Target, a YolD-like protein from Streptococcus: MLIFSTDLAPVEKLHLLSQLYISQLKGCFVVKEKKQKTTIIGVVRELSPQTLSIRTNEEYRLIEVADILEIRLWEEGIYD

Starting antibody Fv: VH: QVQLQQSGPELVRPGVSVKISCKGSGYTFTSYPMHWVKQSHAESLEWIGVINPEDGNTNYNQKFKDKATMTVDISSSTAYLELARLTSEDSAIYYCARFDLLIHAFTYWGQGTLVTVSS VL: DIVMTQTPKFLLVSAGDKVTITCKASQSIYDFLTWYQQKPGQSPKLLIYYASNRHTGVPDRFTGSGYGTDFTFTISTVQAEDLAVYFCQQLLSLPVTFGGGTKVEIK

Predicted structure:
């Protein structure tokens, strides 16, 4: 299961986010922060249509759904 | 074919704990988190929580946080639900269920485990 | 928590009748709504996902519709084998929550 796009409609993003939230699976999220992209790896702990919180190994990150550029299931072997 | 096989019925006294098992077969157990659902009577279903077998991560319904403990044994592909300090309000059928990400629904359910707490 | 209000609680119908069941969510759940059938002594069985999509093998007399807060489940011509309790469930957010169920009996 690997889905991404900068062109996803808000509802399509919400579908992917809810899939990860309900299942409590670790996701990989590319997020736009002003001028650059940031990759967040973690588990969705709270979800609303506008915002989500992601628990990483280090902290909770509060993210706007509108700022998400890519959503993927995290796979340990992908980064080799 | 995917199967979720639960342990048999439990008849217990108040104050005792019970541990229910759910064995998953026909799929890669560690790739699919396990959910638990309580059915108190024919028309009352409540979600208890979810456990990810890969890392043991859990998310509990706040109602059950002090009642239920979810664990897994990867070597036997079995999930467990432990219910503590049972009262008559805990009498119910308990189901394990697997979430299907592609269609966003619970497609596979165990047969249910009846827990009866009698005084 | 998102509250799902399901009506009616009970229906007694004749074979061939149309059955209509509604679920109302306490806040918008978009299309994150699932319908299950639970026959006596059995586990819940998925019928409809994403509000309106029939799961594989589900007869076309079962339909679902709705978006946002108001959802409808219909059995167009009920058959004796449809005796069951029917549940809606929201799957937008945790805890996922169920409607109170509708028991359908056939005369």
């Amino acid at each position: 299961m690997l889905i991404f796009s900068t062109d996803l409609a808000p509802v399509e993003k919400l579908h992917l986010l809810s899939q990860l939230y309900i299942s409590q699976l670790k996701g990989c999220f590319v997020v736009k922060e002003k001028k650059q992209k940031t990759t967040i790896i973690g588990v969705v702990r709270e979800l609303s249509p506008q915002t989500l919180s992601i628990r990483t190994n280090e902290e909770y990150r509060l993210i706007e759904v509108a700022d998400i550029l890519e959503i993927r299931l995290w796979e340990e072997g992908i980064y080799d | 074919q995917v199967q979720l096989q639960q342990s048999g019925p439990e008849l217990v006294r108040p104050g005792v704990s019970v541990k229910i098992s759910c064995k998953g077969s026909g799929y890669t157990f560690t790739s699919y988190p396990m959910h638990w659902v309580k059915q108190s009577h024919a028309e009352s279903l409540e979600w208890i929580g979810v456990i990810n077998p890969e890392d043991g991560n859990t998310n509990y319904n706040q109602k059950f946080k002090d009642k239920a403990t979810m664990t897994v044994d990867i070597s036997s592909s079995t999930a467990y639900l432990e219910l503590a300090r049972l009262t008559s309000e805990d009498s119910a059928i308990y189901y394990c269920a697997r979430f299907d990400l592609l269609i966003h629904a619970f497609t596979y359910w165990g047969q249910g485990t009846l827990v009866t707490v009698s005084s | 928590d998102i509250v799902m209000t399901q009506t009616p609680k009970f229906l007694l119908v004749s074979a061939g009748d149309k059955v209509t069941i509604t679920c109302k969510a306490s806040q918008s759940i978009y299309d994150f709504l699932t319908w299950y059938q639970q026959k006596p002594g059995q586990s819940p069985k998925l019928l409809i996902y994403y509000a309106s999509n029939r799961h594989t093998g589900v007869p076309d007399r079962f339909t679902g519709s709705g978006y946002g807060t108001d959802f409808t489940f219909t059995i167009s011509t009920v058959q004796a084998e449809d005796l069951a309790v029917y549940f809606c469930q929201q799957l937008l957010s945790l805890p996922v929550t169920f409607g109170g169920g509708t028991k359908v009996e056939i005369k």

The site centres on a target helix carrying L14, H15, S18, Q19, Y21, I22 and S23, with loop residues Q24, L25 and P49 and strand residue R45 nearby. Binder residues are marked VH or VL and numbered sequentially along each chain; unmarked residues are the target's.

Every structure and outcome here comes from computer prediction, with nothing measured at the bench. Each variant is compared with the parent sequence, the best design up to that point.

## Variant 1

Q: What does VH L101I + VL Y30F do?

A: It scores level with the parent sequence, which stays. In CDR-H3, isoleucine loses L25 but keeps M1 and the backbone hydrogen bond to Q19. In CDR-L1, phenylalanine covers V11, L14 and P49 just as tyrosine does, so the hydroxyl seems dispensable.

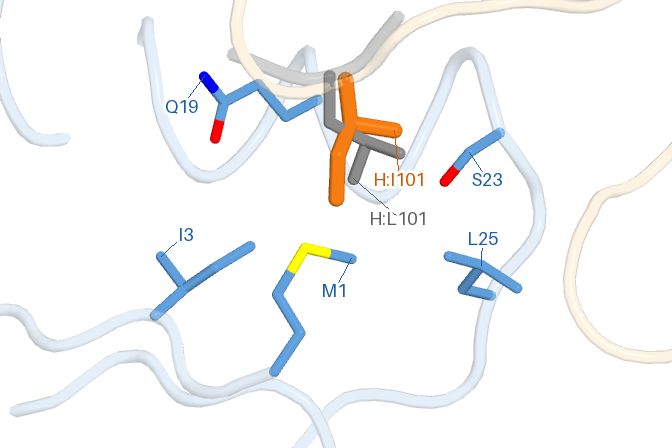
VH L101I near M1, Q19 and L25, with the old side chain gray, the new one orange and target residues blue. Only one of the repeated predictions is pictured each time, with dashes for its possible hydrogen bonds; the text counts only contacts that most of the models share.

## Variant 2

Q: How does VL L94A, in CDR-L3, fare?

A: It scores far below the parent sequence and is dropped. Leucine lies against Y21, I22 and Q24; with alanine, no reliable binding pose is predicted. A methyl group is probably too small to cover this largely hydrophobic patch.

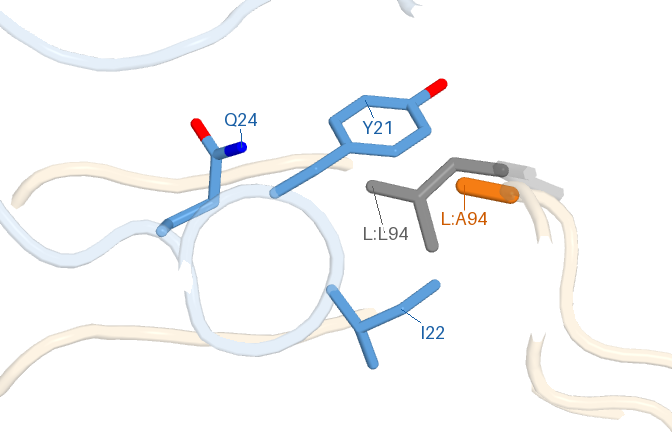
VL L94A beside Y21, I22 and Q24.

## Variant 3

Q: What about VH L101I + VL F32M?

A: This pair scores above the parent sequence and replaces it. VH I101 keeps Q19 and trades M1 and L25 for L2. VL M32 holds L14 and H15 but releases S18, while VL Y50 gains a hydrogen bond to Q19. Flexible methionine may fit the helix better than a rigid ring, though neither substitution is tested alone.

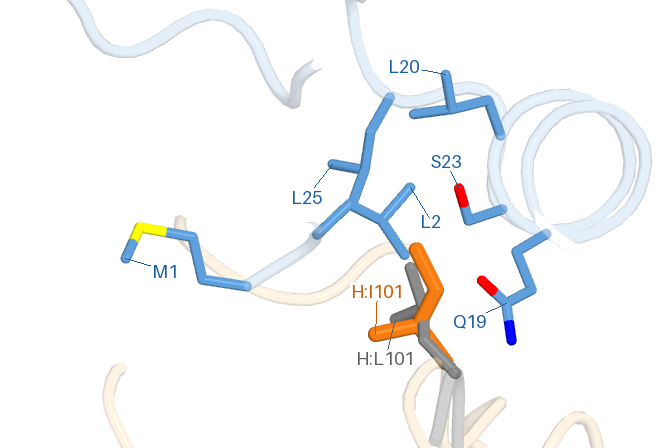
VH L101I among M1, L2, Q19 and L25.

## Variant 4

Q: Where does VL Y50L + VL L91D land?

A: Below the parent sequence, so both are discarded. In CDR-L2, leucine still meets H15 but cannot hydrogen-bond to Q19. In CDR-L3, aspartate loses the backbone bond to S18 and only grazes S18 and I22. A charge beside nonpolar I22 may be costly, but either substitution could be responsible.

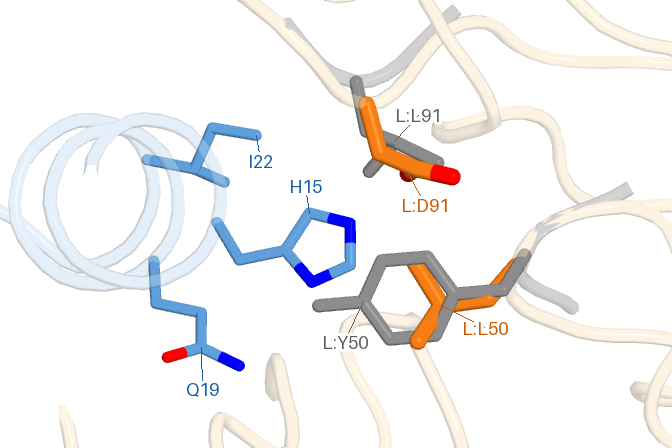
VL Y50L + VL L91D with H15, Q19 and I22.

## Variant 5

Q: What comes of VH T58N + VL L92F?

A: The variant scores above the parent sequence, and both substitutions carry forward. VL F92 keeps leucine's backbone bond to S18 and adds packing against L14, L47, S48 and P49, a mostly nonpolar surface suited to a broad ring.

In CDR-H2, VH N58 preserves the backbone bond to R45. VH N57 gains hydrogen bonds to R55 and the Q24 backbone, while VH N59 loses its bond to Q24. The ring is a plausible source of the gain, but the pairing leaves that open.

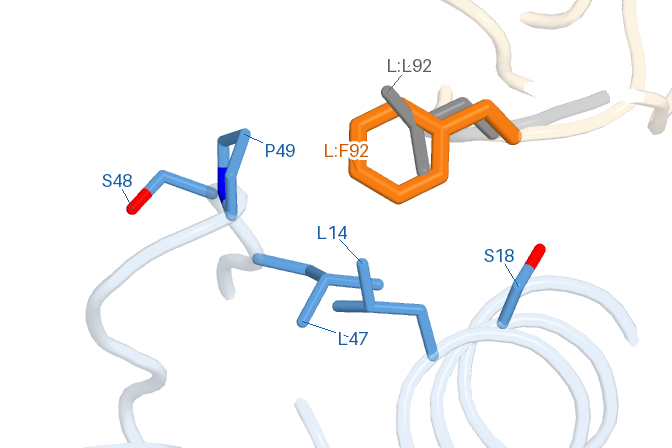
VL L92F with L14, S18, L47, S48 and P49.

## Variant 6

Q: How does VH V50Y + VL L94V compare?

A: It scores far below the parent sequence and goes no further. The CDR-H2 tyrosine adds a hydrogen bond to valine's packing on Q24, but VH N57 swaps its bonds to R55 and the Q24 backbone for one to R45. Both VL V94 and VH H35 lose I22. Shortening VL 94 may again be the trouble, or the tyrosine may crowd its neighbours.

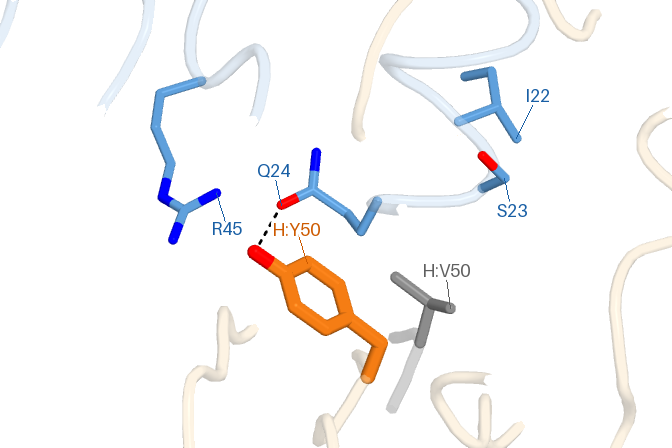
VH V50Y near I22, S23, Q24 and R45.

## Variant 7

Q: And VH P33M + VL L91M?

A: The parent sequence stays, as this variant scores below it. In CDR-H1, methionine meets S23 and L25 as proline does. VL M91 keeps the backbone bond to S18 but loses I22, which VL V96 also releases. Altered packing around I22 or the loss of proline's rigidity could explain the drop.

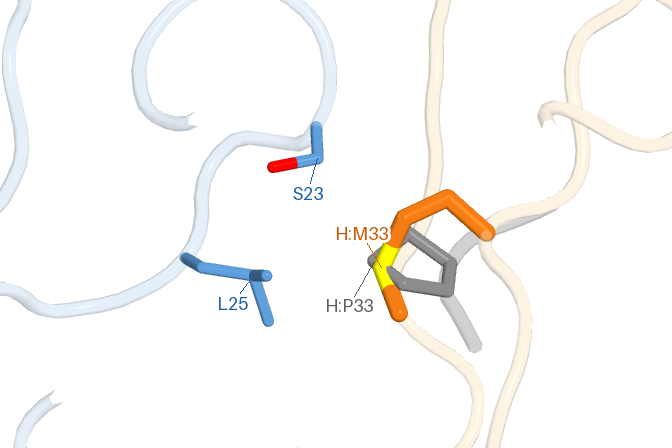
VH P33M beside S23 and L25.

## Variant 8

Q: What happens with VH G26R + VH Y32H, both in CDR-H1?

A: The score hardly moves, and neither is kept. The original residues only brush the target's tail, glycine at D80 and tyrosine at Y79 and D80. Neither replacement makes a lasting contact, so arginine finds no stable salt bridge.

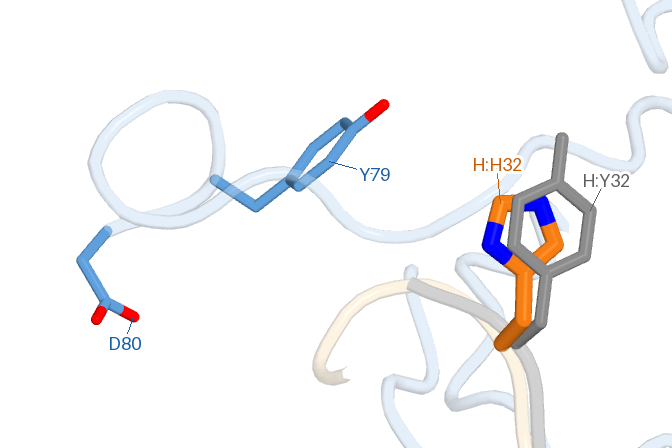
VH Y32H near Y79 and D80.

## Variant 9

Q: Does VH L102T + VL Y50H change the picture?

A: It ties with the parent sequence, which remains. VH 102, in CDR-H3, barely reaches the target with either residue. VL H50 still rests on H15 but loses the hydrogen bond to Q19. That bond looks optional, which shifts suspicion in variant 4 toward VL L91D without settling it.

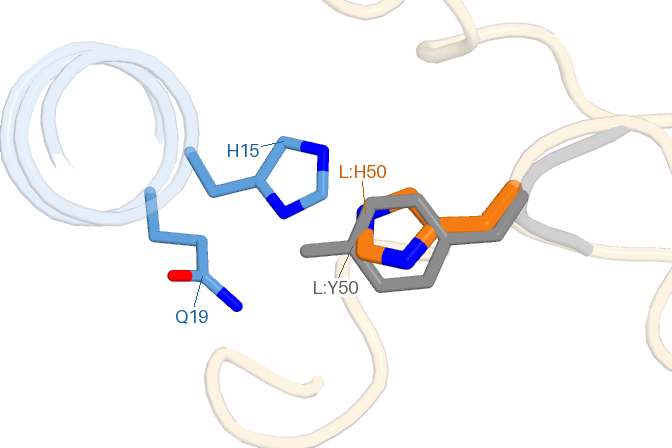
VL Y50H with H15 and Q19.

## Variant 10

Q: How does VH Y27Q + VH T28I do?

A: It scores about the same as the parent sequence and is set aside. These CDR-H1 residues lose the tyrosine's packing on D80 and the threonine's faint touch there, suggesting that the tail contributes little.

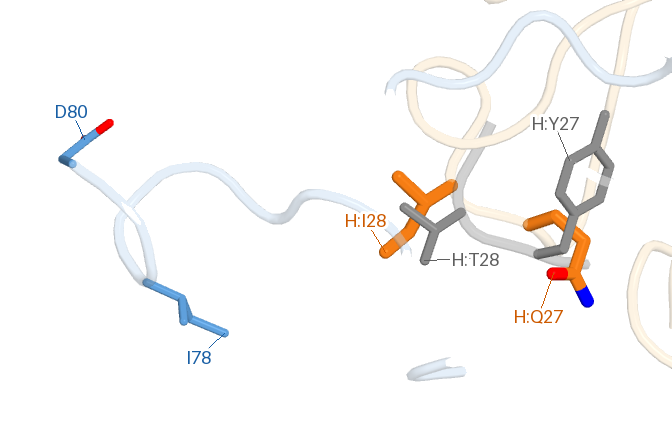
VH Y27Q + VH T28I near I78 and D80.

## Variant 11

Q: What of VH G26K + VH T28W?

A: The pair scores on a par with the parent sequence and is not adopted. Glycine and threonine skim D80, and neither lysine's charge nor tryptophan's large ring finds a steady partner. This stretch probably lies outside the working interface.

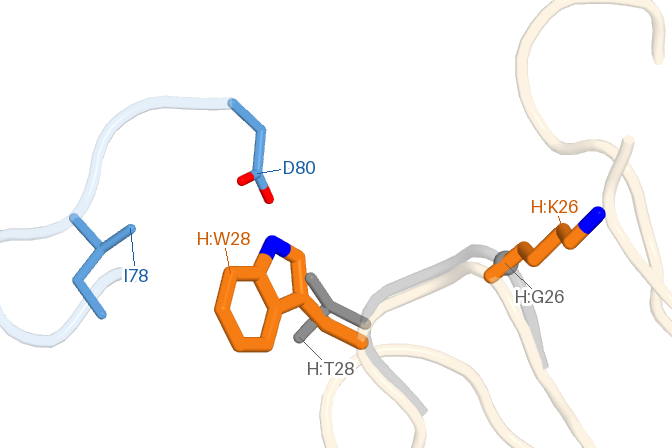
VH G26K + VH T28W near I78 and D80.

## Variant 12

Q: What does VH L102K do alone?

A: It leaves the score essentially unchanged, and the parent sequence stands. Leucine grazes Q19, while lysine has no persistent target contact. The charge is probably tolerated because it can stay in solvent.

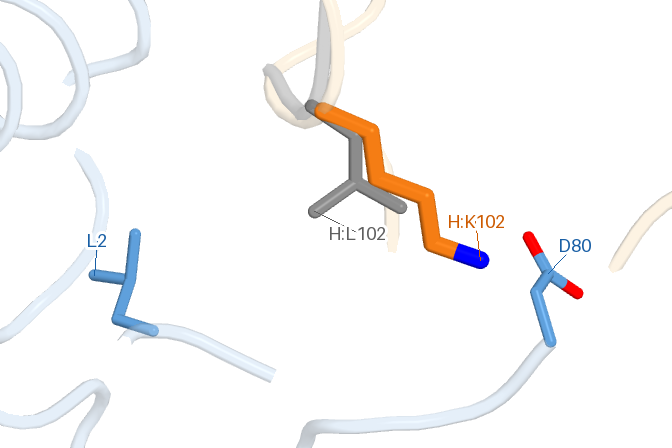
VH L102K with L2 and D80.

## Variant 13

Q: Where does VH G26S + VH L102V fall?

A: Level with the parent sequence, so neither is retained. Serine gives up glycine's slight contact with D80, and valine, no more engaged than leucine, just skims M1 and Q19. Both positions seem too peripheral for side-chain chemistry to matter much.

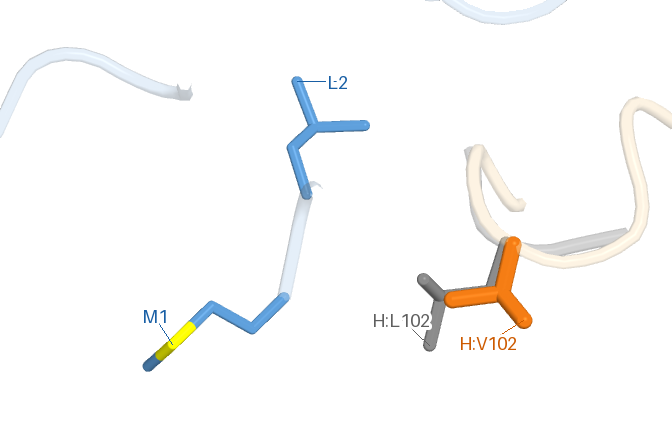
VH L102V near M1 and L2.

## Variant 14

Q: How does VL S93V, in CDR-L3, turn out?

A: It scores above the parent sequence and takes its place. Serine scarcely reaches Y21 and L47, whereas valine packs against both. As the only substitution, it earns the credit, probably because its branched, nonpolar side chain suits two hydrophobic neighbours better than a hydroxyl does.

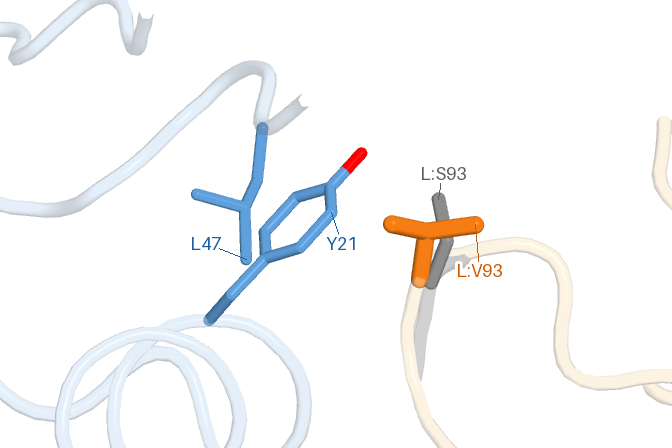
VL S93V with Y21 and L47.

## Variant 15

Q: What follows from VH F99D + VH I101H in CDR-H3?

A: The variant matches the parent sequence and is not carried forward. Aspartate gives up phenylalanine's packing on I22 but keeps S23 and hydrogen-bonds to it. Histidine leaves Q19, backbone bond included, for L25. Meanwhile VH H104 picks up I22 and VL M32 picks up S18, so the gains may offset the losses.

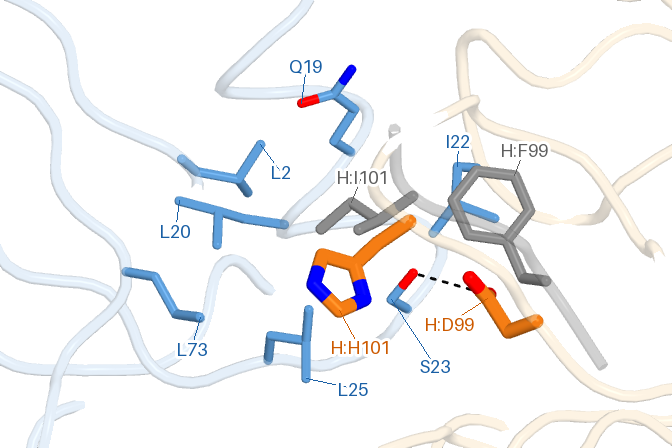
VH F99D + VH I101H with Q19, I22, S23 and L25.

## Variant 16

Q: What is the effect of VL F92I?

A: Isoleucine scores below the parent sequence, so phenylalanine stays. The backbone bond to S18 survives, but packing on L14, L47 and P49 disappears. Like the original leucine, isoleucine is hydrophobic yet apparently lacks the reach, which supports a role for the ring in variant 5.

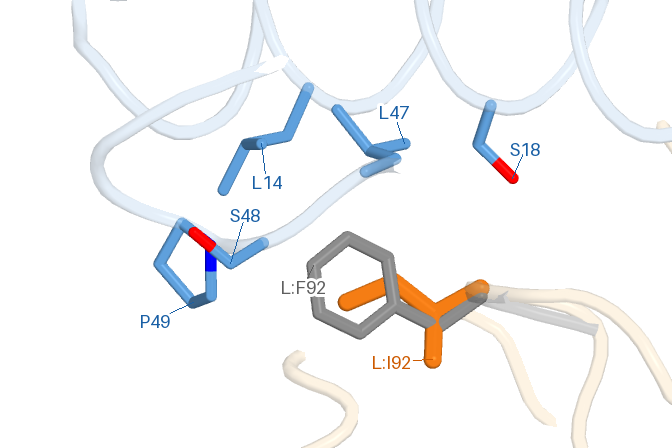
VL F92I with L14, S18, L47 and P49.

## Variant 17

Q: How does VH N57Q, in CDR-H2, compare?

A: It scores much like the parent sequence and is not kept. Asparagine hydrogen-bonds to Q24, including its backbone, and packs on V43; the longer glutamine merely brushes V43. The contacts do not explain why losing those bonds costs so little.

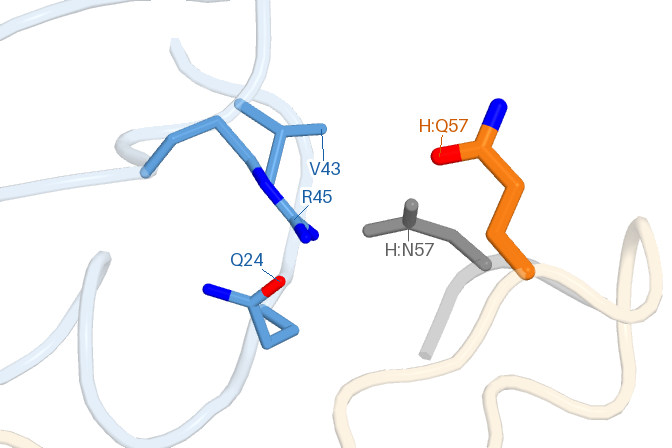
VH N57Q near Q24, V43 and R45.

## What the target wants

The best design is variant 14, carrying VH T58N + VH L101I + VL F32M + VL L92F + VL S93V. It scores far above the starting design, with a confidently predicted interface.

Final sequence: VH: QVQLQQSGPELVRPGVSVKISCKGSGYTFTSYPMHWVKQSHAESLEWIGVINPEDGNNNYNQKFKDKATMTVDISSSTAYLELARLTSEDSAIYYCARFDILIHAFTYWGQGTLVTVSS VL: DIVMTQTPKFLLVSAGDKVTITCKASQSIYDMLTWYQQKPGQSPKLLIYYASNRHTGVPDRFTGSGYGTDFTFTISTVQAEDLAVYFCQQLFVLPVTFGGGTKVEIK

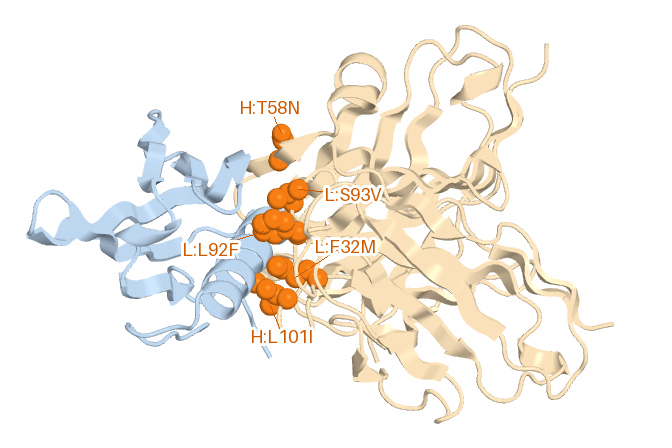
The final complex, with the target pale blue, the binder pale orange and side chains that differ from the start as orange spheres.

The predictions favor a hydrophobic CDR-L3 fitted to the helix and the nonpolar surface beside it. That means an aromatic ring at VL 92 spanning L14, L47 and P49, valine at VL 93 against Y21 and L47, and leucine at VL 94 against Y21 and I22. Leucine is also the safer choice at VL 91, on evidence from paired substitutions.

Around this core, the modelled interface has VL Y30 on V11, L14 and P49, VL D31, VL M32 and VL Y50 on H15, and VH H35 and VL V96 on I22. VH H104 and the backbones of VL 91 and VL 92 hydrogen-bond to S18. VH 57, VH 99 and VH 101 touch the target but tolerate the replacements tried, while changes at VH 26 to 28, VH 32 and VH 102 bring no predicted gain.

The predictions argue most clearly against shrinking VL 94 or removing the ring at VL 92. VH V50Y, VH P33M, VL Y50L, VL L91D and VL L91M also warrant caution, though each appears only in a lower-scoring pair.